Biochemist: The target is the anti-sigma factor antagonist from Mycobacterium.

Target sequence: MSGKTHSEFACAAFGTDAATPPQPWESPTVRFTARWESSAAVVSAHGEIDASNANQLAEYVQRCTAHSGPVILDLRGVEFFGTSGFSALHTINVRCAGGGVQWSVVPSKAVSRLLRICDPDNTLPIAESVAAVRGEDRERAPLLQLVSQSR

Starting minibinder: MDEIDEAIEYRKEAVRLFEEGRFGELKRRFRELNSYVQDEVPEALLKLNPIFEFFSAKSAESLAERRDEVRGRLNELLAIILEVREERRRRRAA

Here is the predicted structure of the unmutated complex.
């Protein structure tokens, strides 16, 4: 009378634990996808991020933070990024800080341009590439700042 | 040439495209204006962004079905550009 335990059933019921990424989220103008990699959850977006979908981006990333390690938000495929998108990144940042989740964002040109205006103090964790975040083992930010300045 | 004058020229072209029913090109023009504002008139971005997102979020076909709303956004765009021009003039006079 039993092929399943409560813990196995509970994990399957959530669908967003470390075993399975969320299903893709799509609209006419944007697509969000996720995959689990050995050192991080990678969330990718392609298309346009605006008021019609920015809340869904934040919620999609939230589903990826449950029981997983660091999150990489790969926005290199984003061709338009409005201030609603920045608000979504801020929401993600607050949620990750509150949950103790490390995360970073890899911007496209459009994202970088908007962040130059909306995040002038560089409060968001910007990464140069997905590979740089996954492959880097050293704590670079403070040291790189000092080396750049001393020259 | 004044960056505000250039933004006004972007708007004039947008009005022409709207009047000619060229809504795909209108969307592209607004994406170009968004980039221009971010680079040259960044103080206008927060006021203009809802207009840019309106044109981003809707298809050309959807815009064609909302002519009155599009016209209102074009009028709002001009009003904001002129407000920003006045703000710049006041800062220079101070």
């Amino acid at each position: 009378m039993s092929g399943k335990t409560h813990s196995e059933f509970a994990c399957a019921a959530f669908g967003t634990d470390a075993a399975t990424p969320p299903q893709p989220w799509e609209s006419p103008t944007v697509r969000f996808t996720a995959r689990w990699e050995s050192s991080a959850a990678v969330v990718s977006a392609h298309g346009e991020i605006d008021a019609s979908n920015a809340n869904q981006l934040a919620e999609y990333v939230q589903r990826c933070t449950a029981h997983s390690g660091p999150v990489i938000l790969d926005l290199r495929g984003v061709e338009f990024f409005g201030t609603s998108g920045f608000s979504a990144l801020h929401t993600i940042n607050v949620r990750c800080a509150g949950g103790g989740v490390q995360w970073s964002v890899v911007p496209s040109k459009a994202v970088s341009r908007l962040l130059r205006i909306c995040d002038p103090d560089n409060t968001l964790p910007i990464a140069e590439s997905v590979a740089a975040v996954r492959g880097e083992d050293r704590e670079r930010a403070p040291l790189l700042q000092l080396v750049s300045q001393s020259r | 040439m004044d960056e505000i004058d250039e933004a006004i020229e972007y708007r004039k072209e947008a009005v022409r495209l709207f009047e000619e029913g060229r809504f795909g090109e209108l969307k592209r023009r607004f994406r170009e204006l968004n980039s221009y504002v971010q680079d040259e008139v960044p103080e206008a971005l927060l006021k203009l962004n809802p207009i840019f997102e309106f044109f981003s979020a809707k298809s050309a076909e959807s815009l064609a079905e909302r002519r009155d709303e599009v016209r209102g956004r074009l009028n709002e765009l001009l009003a904001i550009i002129l407000e920003v021009r006045e703000e710049r003039r006041r800062r220079r006079a101070a």

All structures and binding effects here are computed predictions, not measurements.

The first variant changes binder arginine 73, which has no steady target contact, to methionine. Which way does binding move?

Structural biologist: Predicted binding stays about the same. Methionine makes no lasting contact from this site in helix 5 either, so the starting design stays.

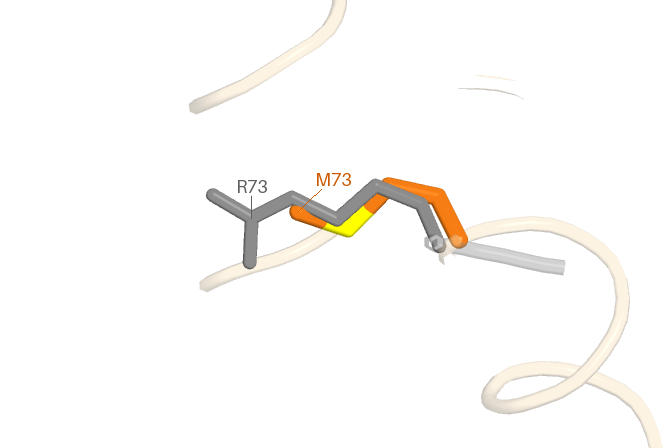
Arginine 73 to methionine, with the old side chain gray and the new one orange; target residues, blue in close-ups, are too distant to appear. Only one of the repeated predictions is pictured each time, with dashes for its possible hydrogen bonds; the text counts only contacts that most of the models share.

Biochemist: Binder Arg31, in helix 2, forms a salt bridge with target Glu48. What is the impact of arginine 31 to glutamate?

Structural biologist: Strongly negative, the predictions say, with no reliable binding pose. Reversing the charge probably turns attraction to Glu48 into repulsion.

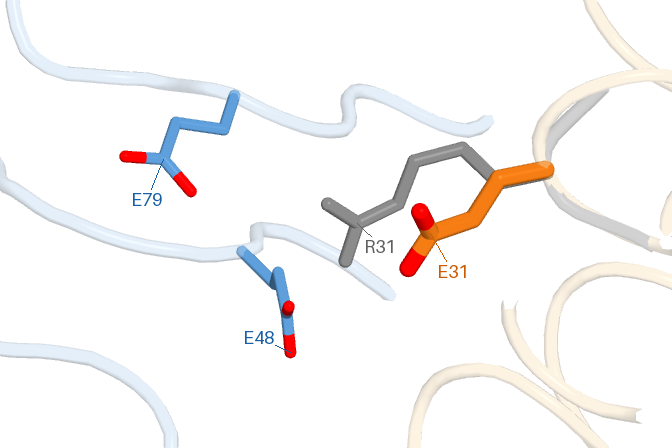
Arginine 31 to glutamate, laid onto the earlier pose beside target Glu48 and Glu79.

Biochemist: Binder Asp39 pairs with target Arg113 and Arg116, while binder Asn49 touches target Thr83 and hydrogen-bonds to its side chain and backbone. Do aspartate 39 to glutamate and asparagine 49 to glutamine tighten or loosen the complex?

Structural biologist: They loosen the modelled complex greatly, leaving its arrangement uncertain. Each adds a methylene that could push a polar group past its partner, but their effects can't be separated.

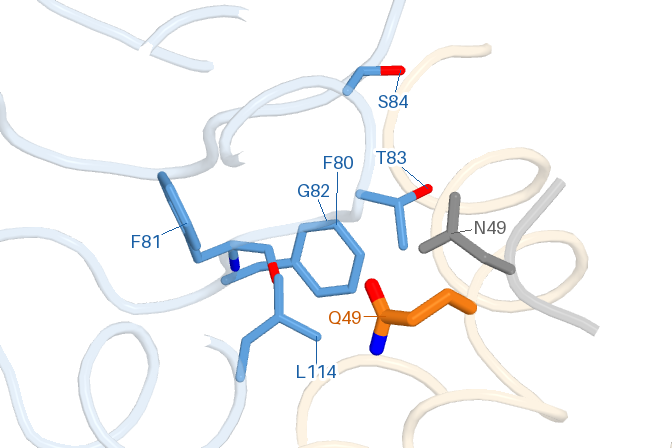
Asparagine 49 to glutamine, with target residues including Gly82, Thr83 and Ser84.

Biochemist: Binder Phe52, in helix 3, rests against target Phe80. Which way does binding go with phenylalanine 52 to tyrosine?

Structural biologist: Predicted binding deteriorates sharply, and no convincing pose emerges. The added hydroxyl may be hard to accommodate, though the contacts don't show why.

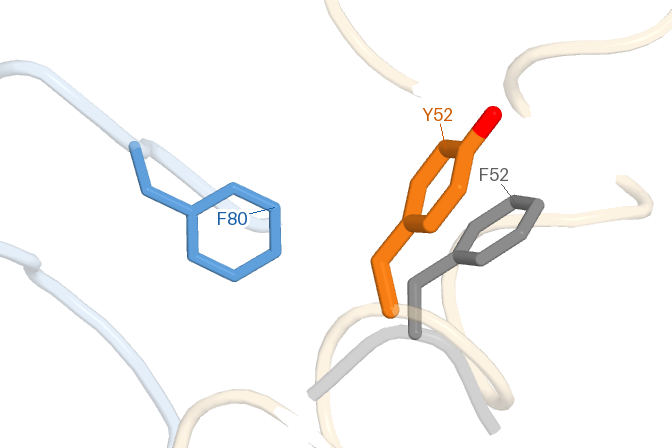
Phenylalanine 52 to tyrosine beside target Phe80.

Biochemist: Binder Ser35, in helix 2, only grazes target Arg113. How would you describe the impact of serine 35 to valine?

Structural biologist: Positive, by prediction. Valine packs against Arg113, plausibly offering nonpolar surface to the arginine's hydrocarbon stem. This becomes the best design so far.

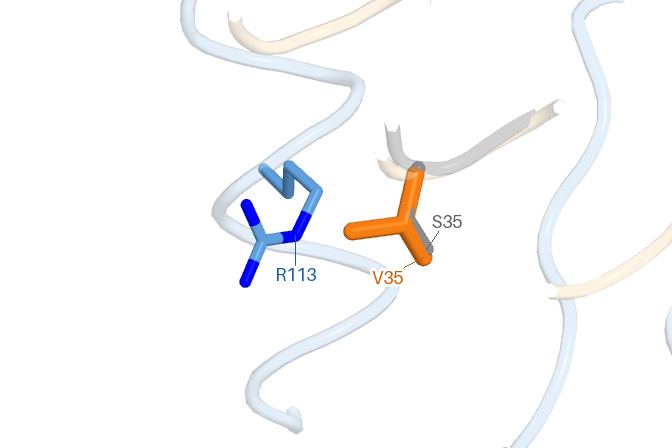
Serine 35 to valine beside target Arg113.

Biochemist: In that design, binder Arg31 touches and pairs with target Glu48, and binder Phe52 meets target Phe80. Do arginine 31 to leucine and phenylalanine 52 to tryptophan tighten or loosen things?

Structural biologist: The modelled complex is far looser, with no dependable placement. Leucine cannot form the salt bridge and tryptophan may be too bulky; either could be responsible.

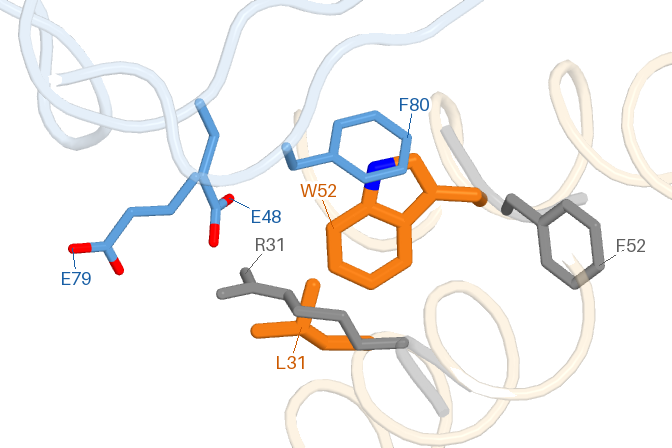
Arginine 31 to leucine and phenylalanine 52 to tryptophan, with target Glu48, Glu79 and Phe80.

Biochemist: Binder Asp39 bridges to target Arg113 and Arg116, and binder Pro42 brushes target Ile117. What happens with aspartate 39 to isoleucine plus proline 42 to isoleucine?

Structural biologist: Computed binding deteriorates badly, and the pose is unresolved. Losing the charge pairs could explain it, as could reshaping the start of helix 3.

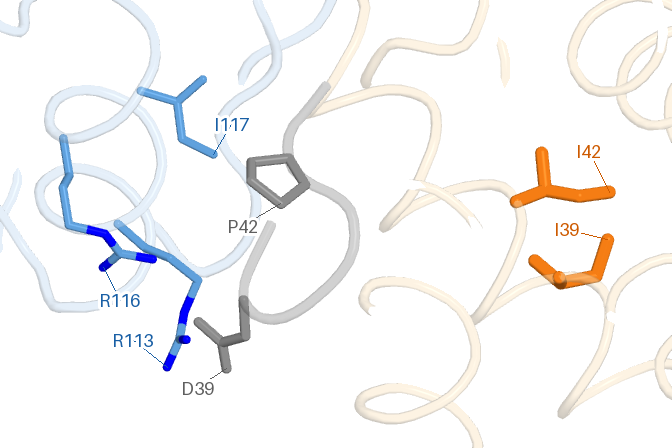
Aspartate 39 and proline 42 to isoleucine, laid onto the earlier pose near target Arg113, Arg116 and Ile117.

Biochemist: Binder Gln38 lies against target Arg113, Leu114 and Ile117. Binder Glu53 touches target Asp50, Phe80 and Gly82, and hydrogen-bonds to the backbone of Ala51, Thr83 and Ser84 and to the Ser84 hydroxyl. What is the impact of glutamine 38 to asparagine with glutamate 53 to arginine?

Structural biologist: Very negative in the model, which finds no trustworthy pose. Arginine probably cannot replace a carboxylate that accepts hydrogen bonds, and the shorter asparagine may also lose packing.

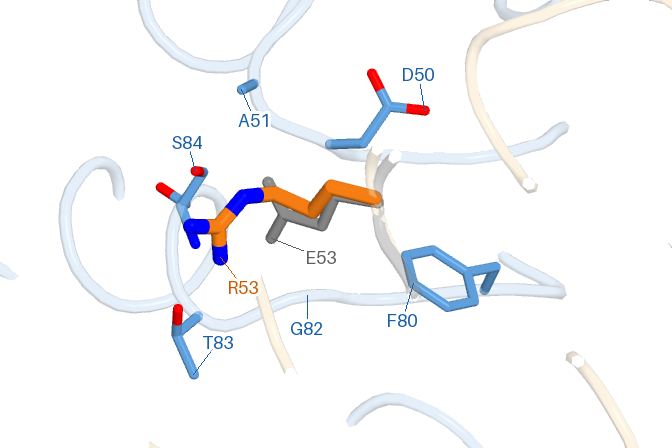
Glutamate 53 to arginine, laid onto the earlier pose near target Asp50, Ala51, Thr83 and Ser84.

Biochemist: Binder Lys12, in helix 1, has no steady target contact, while Glu53 holds that network. Do lysine 12 to glutamate and glutamate 53 to aspartate tighten or loosen the complex?

Structural biologist: They tighten the modelled complex, and both carry forward. The pose shifts, with Asp53 touching target Ala51 and hydrogen-bonding to Ser84. Binder Arg31 gains a salt bridge to target Asp50, and both it and binder Val35 now meet target Phe80.

In exchange, Val35 leaves target Arg113, binder Phe52 leaves Phe80, and binder Asn49 loses its bond to the target's Thr83 backbone. The shorter acid plausibly encourages this reseating, but neither replacement is tested alone.

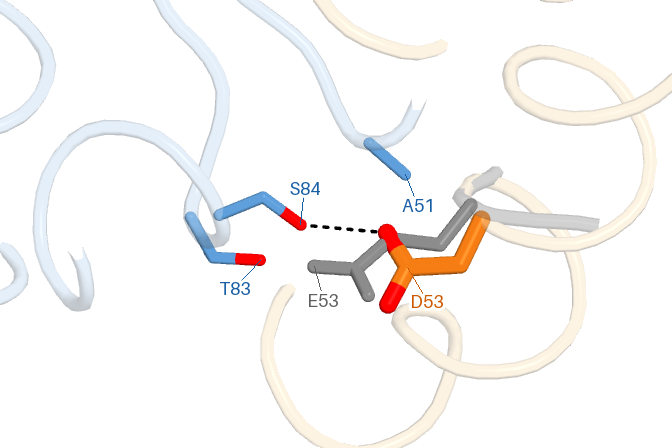
Glutamate 53 to aspartate, with the old binder laid onto the new pose near target Ala51, Thr83 and Ser84.

Biochemist: Binder Leu45 now contacts target Thr83 and Ile117, and binder Asn49 still hydrogen-bonds to Thr83. Which way does binding go with leucine 45 to phenylalanine and asparagine 49 to glutamine?

Structural biologist: It is predicted to deteriorate steeply, without a well-defined pose. Two larger side chains may crowd Thr83. Glutamine 49 has now featured in two large losses, though never alone.

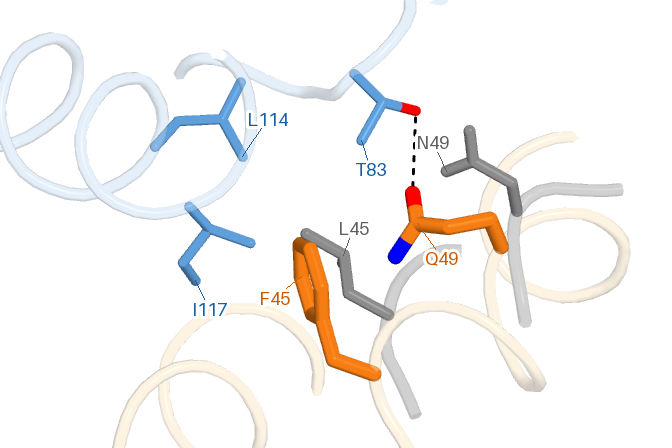
Leucine 45 to phenylalanine and asparagine 49 to glutamine, with target Thr83, Leu114 and Ile117.

Biochemist: Binder Asp39 pairs with target Arg113, and binder Asp53 engages target Ala51 and Ser84. What is the impact of aspartate 39 to leucine with aspartate 53 to alanine?

Structural biologist: Negative, according to the model. Leu39 leans on Arg113 and Ala53 scarcely reaches Ala51. Binder Gln38 gains a hydrogen bond to Arg113, apparently too little to offset the lost salt bridge and Ser84 bond.

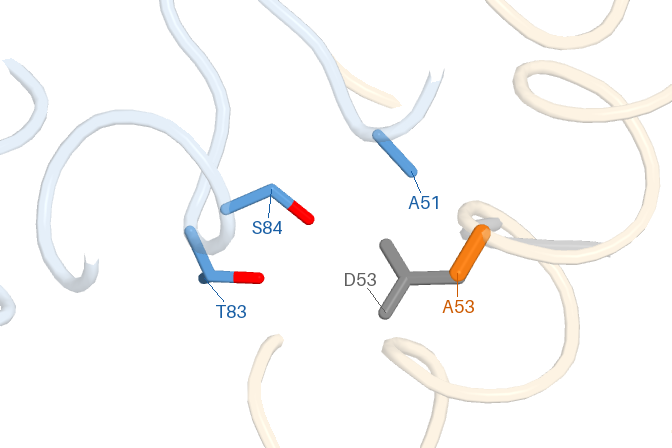
Aspartate 53 to alanine, with target Ala51, Thr83 and Ser84.

Biochemist: Binder Ala57, in helix 3, sits against target Ala51. Does alanine 57 to histidine tighten or loosen the complex?

Structural biologist: It loosens the modelled complex. Histidine only skims target Ala51 and Ser52, suggesting that a methyl group fits this loop better than a ring.

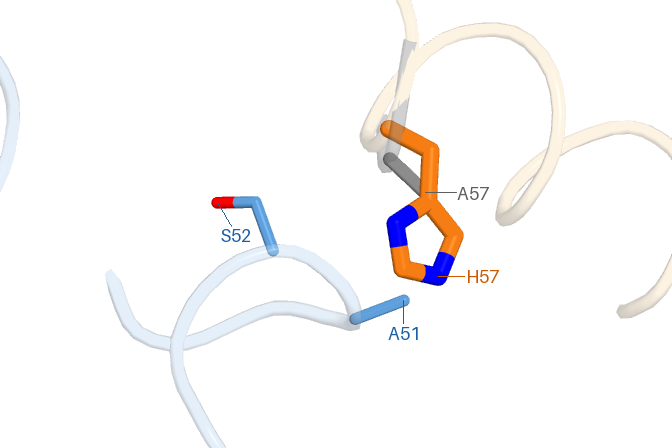
Alanine 57 to histidine beside target Ala51 and Ser52.

Biochemist: Binder Asn49 touches and hydrogen-bonds to target Thr83. Which way does asparagine 49 to serine move binding?

Structural biologist: Predicted binding improves, making this the best design so far. Serine keeps both interactions, so the contacts alone don't explain the gain. Perhaps a smaller side chain makes the bond with less crowding.

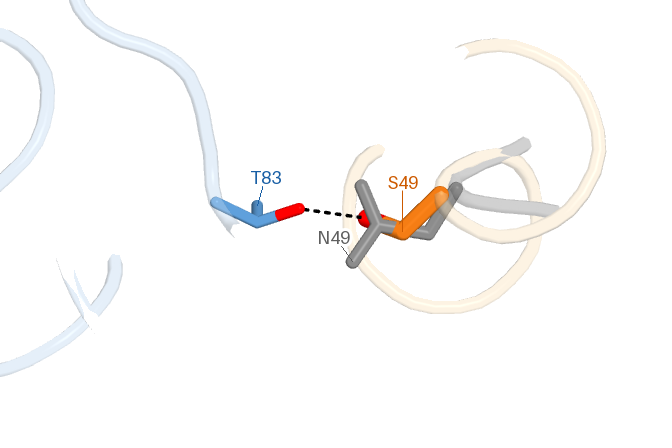
Asparagine 49 to serine beside target Thr83.

Biochemist: Binder Pro42 rests on target Ile117. How would you describe the impact of proline 42 to isoleucine alone?

Structural biologist: The expected impact is negative. Isoleucine still contacts Ile117, so proline's advantage may lie in how it restrains the backbone early in helix 3.

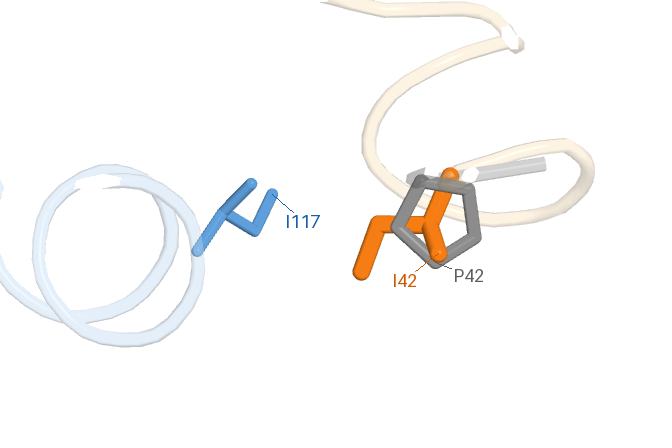
Proline 42 to isoleucine beside target Ile117.

Biochemist: Binder Val35 lies against target Phe80. Does valine 35 to alanine tighten or loosen the complex?

Structural biologist: It loosens in the model. Alanine still reaches Phe80, but binder Arg31 loses its salt bridge to target Asp50. Valine's bulk may help hold that neighboring pair in position.

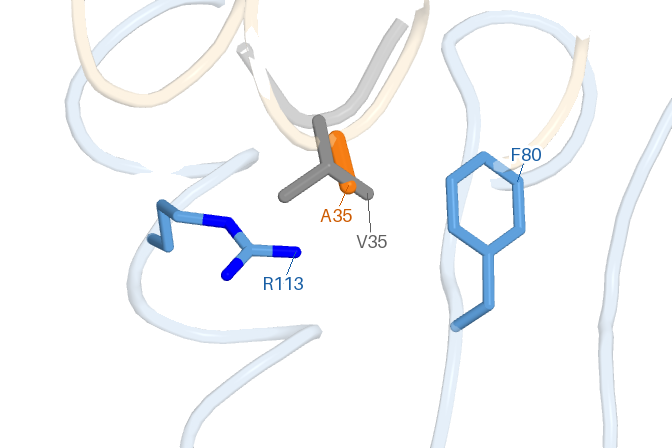
Valine 35 to alanine, with target Phe80 and Arg113.

Biochemist: Binder Arg31 pairs with target Glu48 and Asp50 and touches Phe80; binder Ser49 bonds to target Thr83. Where does binding go with arginine 31 to phenylalanine and serine 49 to aspartate?

Structural biologist: Predicted binding deteriorates greatly. Phe31 contacts Glu48 and Phe80 without either salt bridge, Asp49 keeps the Thr83 interactions, and binder Ser56 loses its hydrogen bond to the target's Ala51 backbone. The missing charge pairs are a likely cause, though Asp49 may contribute.

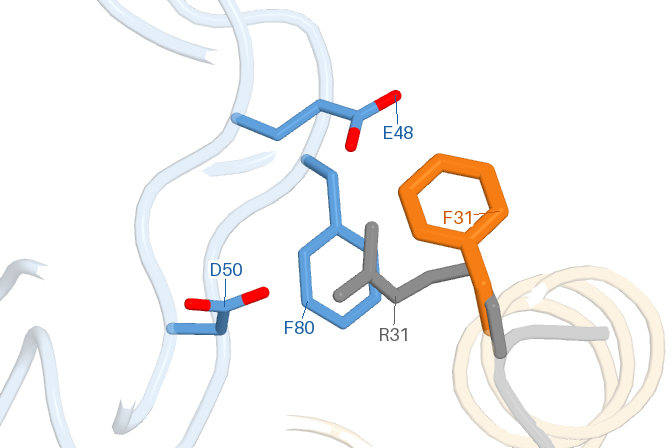
Arginine 31 to phenylalanine, with target Glu48, Asp50 and Phe80.

Biochemist: Binder Gln38 hydrogen-bonds to the target's Phe81 backbone and contacts its Arg113, Leu114 and Ile117; binder Asp39 pairs with Arg113. What is the impact of glutamine 38 to glutamate with aspartate 39 to glutamate?

Structural biologist: Negligible, by prediction, so neither is kept. Glu38 retains the packing and takes over the salt bridge, while Glu39 simply touches Arg113. The Phe81 bond goes, as does binder Ser56's bond to target Ala51. Gains and losses may roughly cancel.

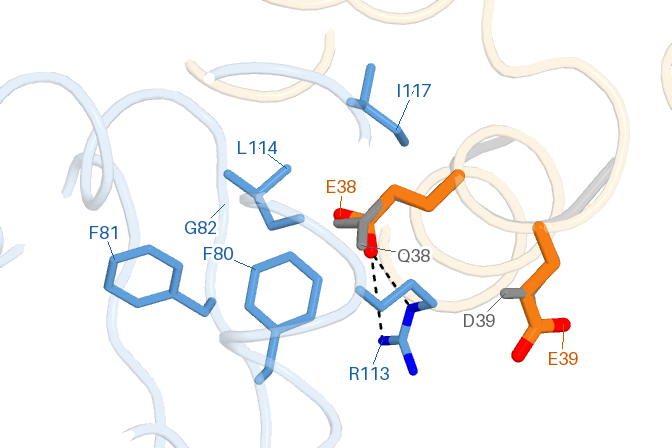
Glutamine 38 and aspartate 39 to glutamate, with target residues including Phe81, Arg113, Leu114 and Ile117.

Biochemist: Binder Leu46, in helix 3, only brushes target Thr83 and Cys118. Does leucine 46 to valine tighten or loosen the complex?

Structural biologist: Neither; modelled binding is about the same. Valine makes no steady contact, suggesting a peripheral position, and leucine stays.

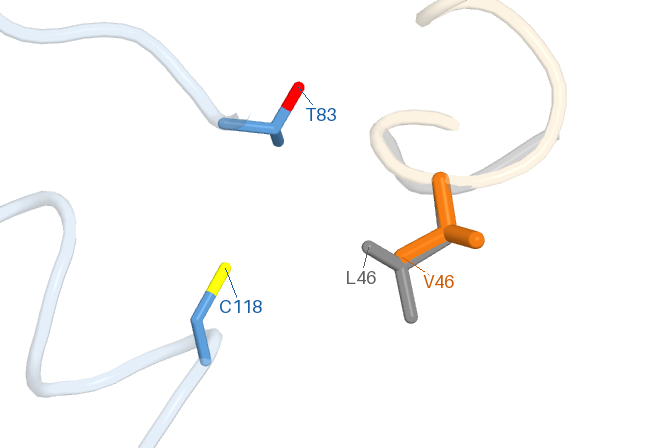
Leucine 46 to valine, with target Thr83 and Cys118.

Biochemist: Which design comes out best overall?

Structural biologist: The one combining serine 35 to valine, lysine 12 to glutamate, glutamate 53 to aspartate and asparagine 49 to serine. It is predicted to bind far better than the start, with a confidently modelled interface.

Final sequence: MDEIDEAIEYREEAVRLFEEGRFGELKRRFRELNVYVQDEVPEALLKLSPIFDFFSAKSAESLAERRDEVRGRLNELLAIILEVREERRRRRAA

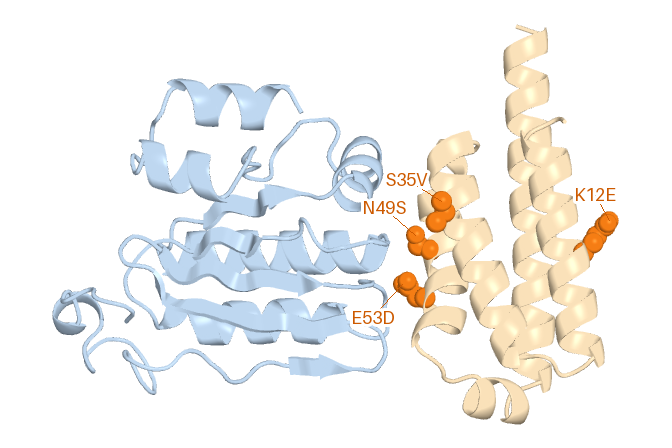
The final complex, with the target pale blue, the binder pale orange and side chains that differ from the start as orange spheres.

Biochemist: So what does this target want from a binder?

Structural biologist: On binder helix 2, the predictions favor complementary charges flanking close packing: arginine at 31 for target Glu48 and Asp50, and an acid around 39 for target Arg113. Between them, binder Asn34 and Val35 cover target Phe80, and binder Gln38 reaches the target's Phe81 backbone and the helix bearing Ile117.

On helix 3, they favor proline at 42 and leucine at 45 against target Ile117, then compact side chains along the target's surface: serine at 49 for Thr83, and aspartate at 53, serine at 56 and alanine at 57 around Ala51.

They disfavor an acid at 31, alanine at 35, isoleucine at 42, tyrosine at 52 and histidine at 57. On the weaker evidence of paired replacements, they also discourage nonpolar residues at 31, removing the acids at 39 and 53, and adding bulk at 45 and 49.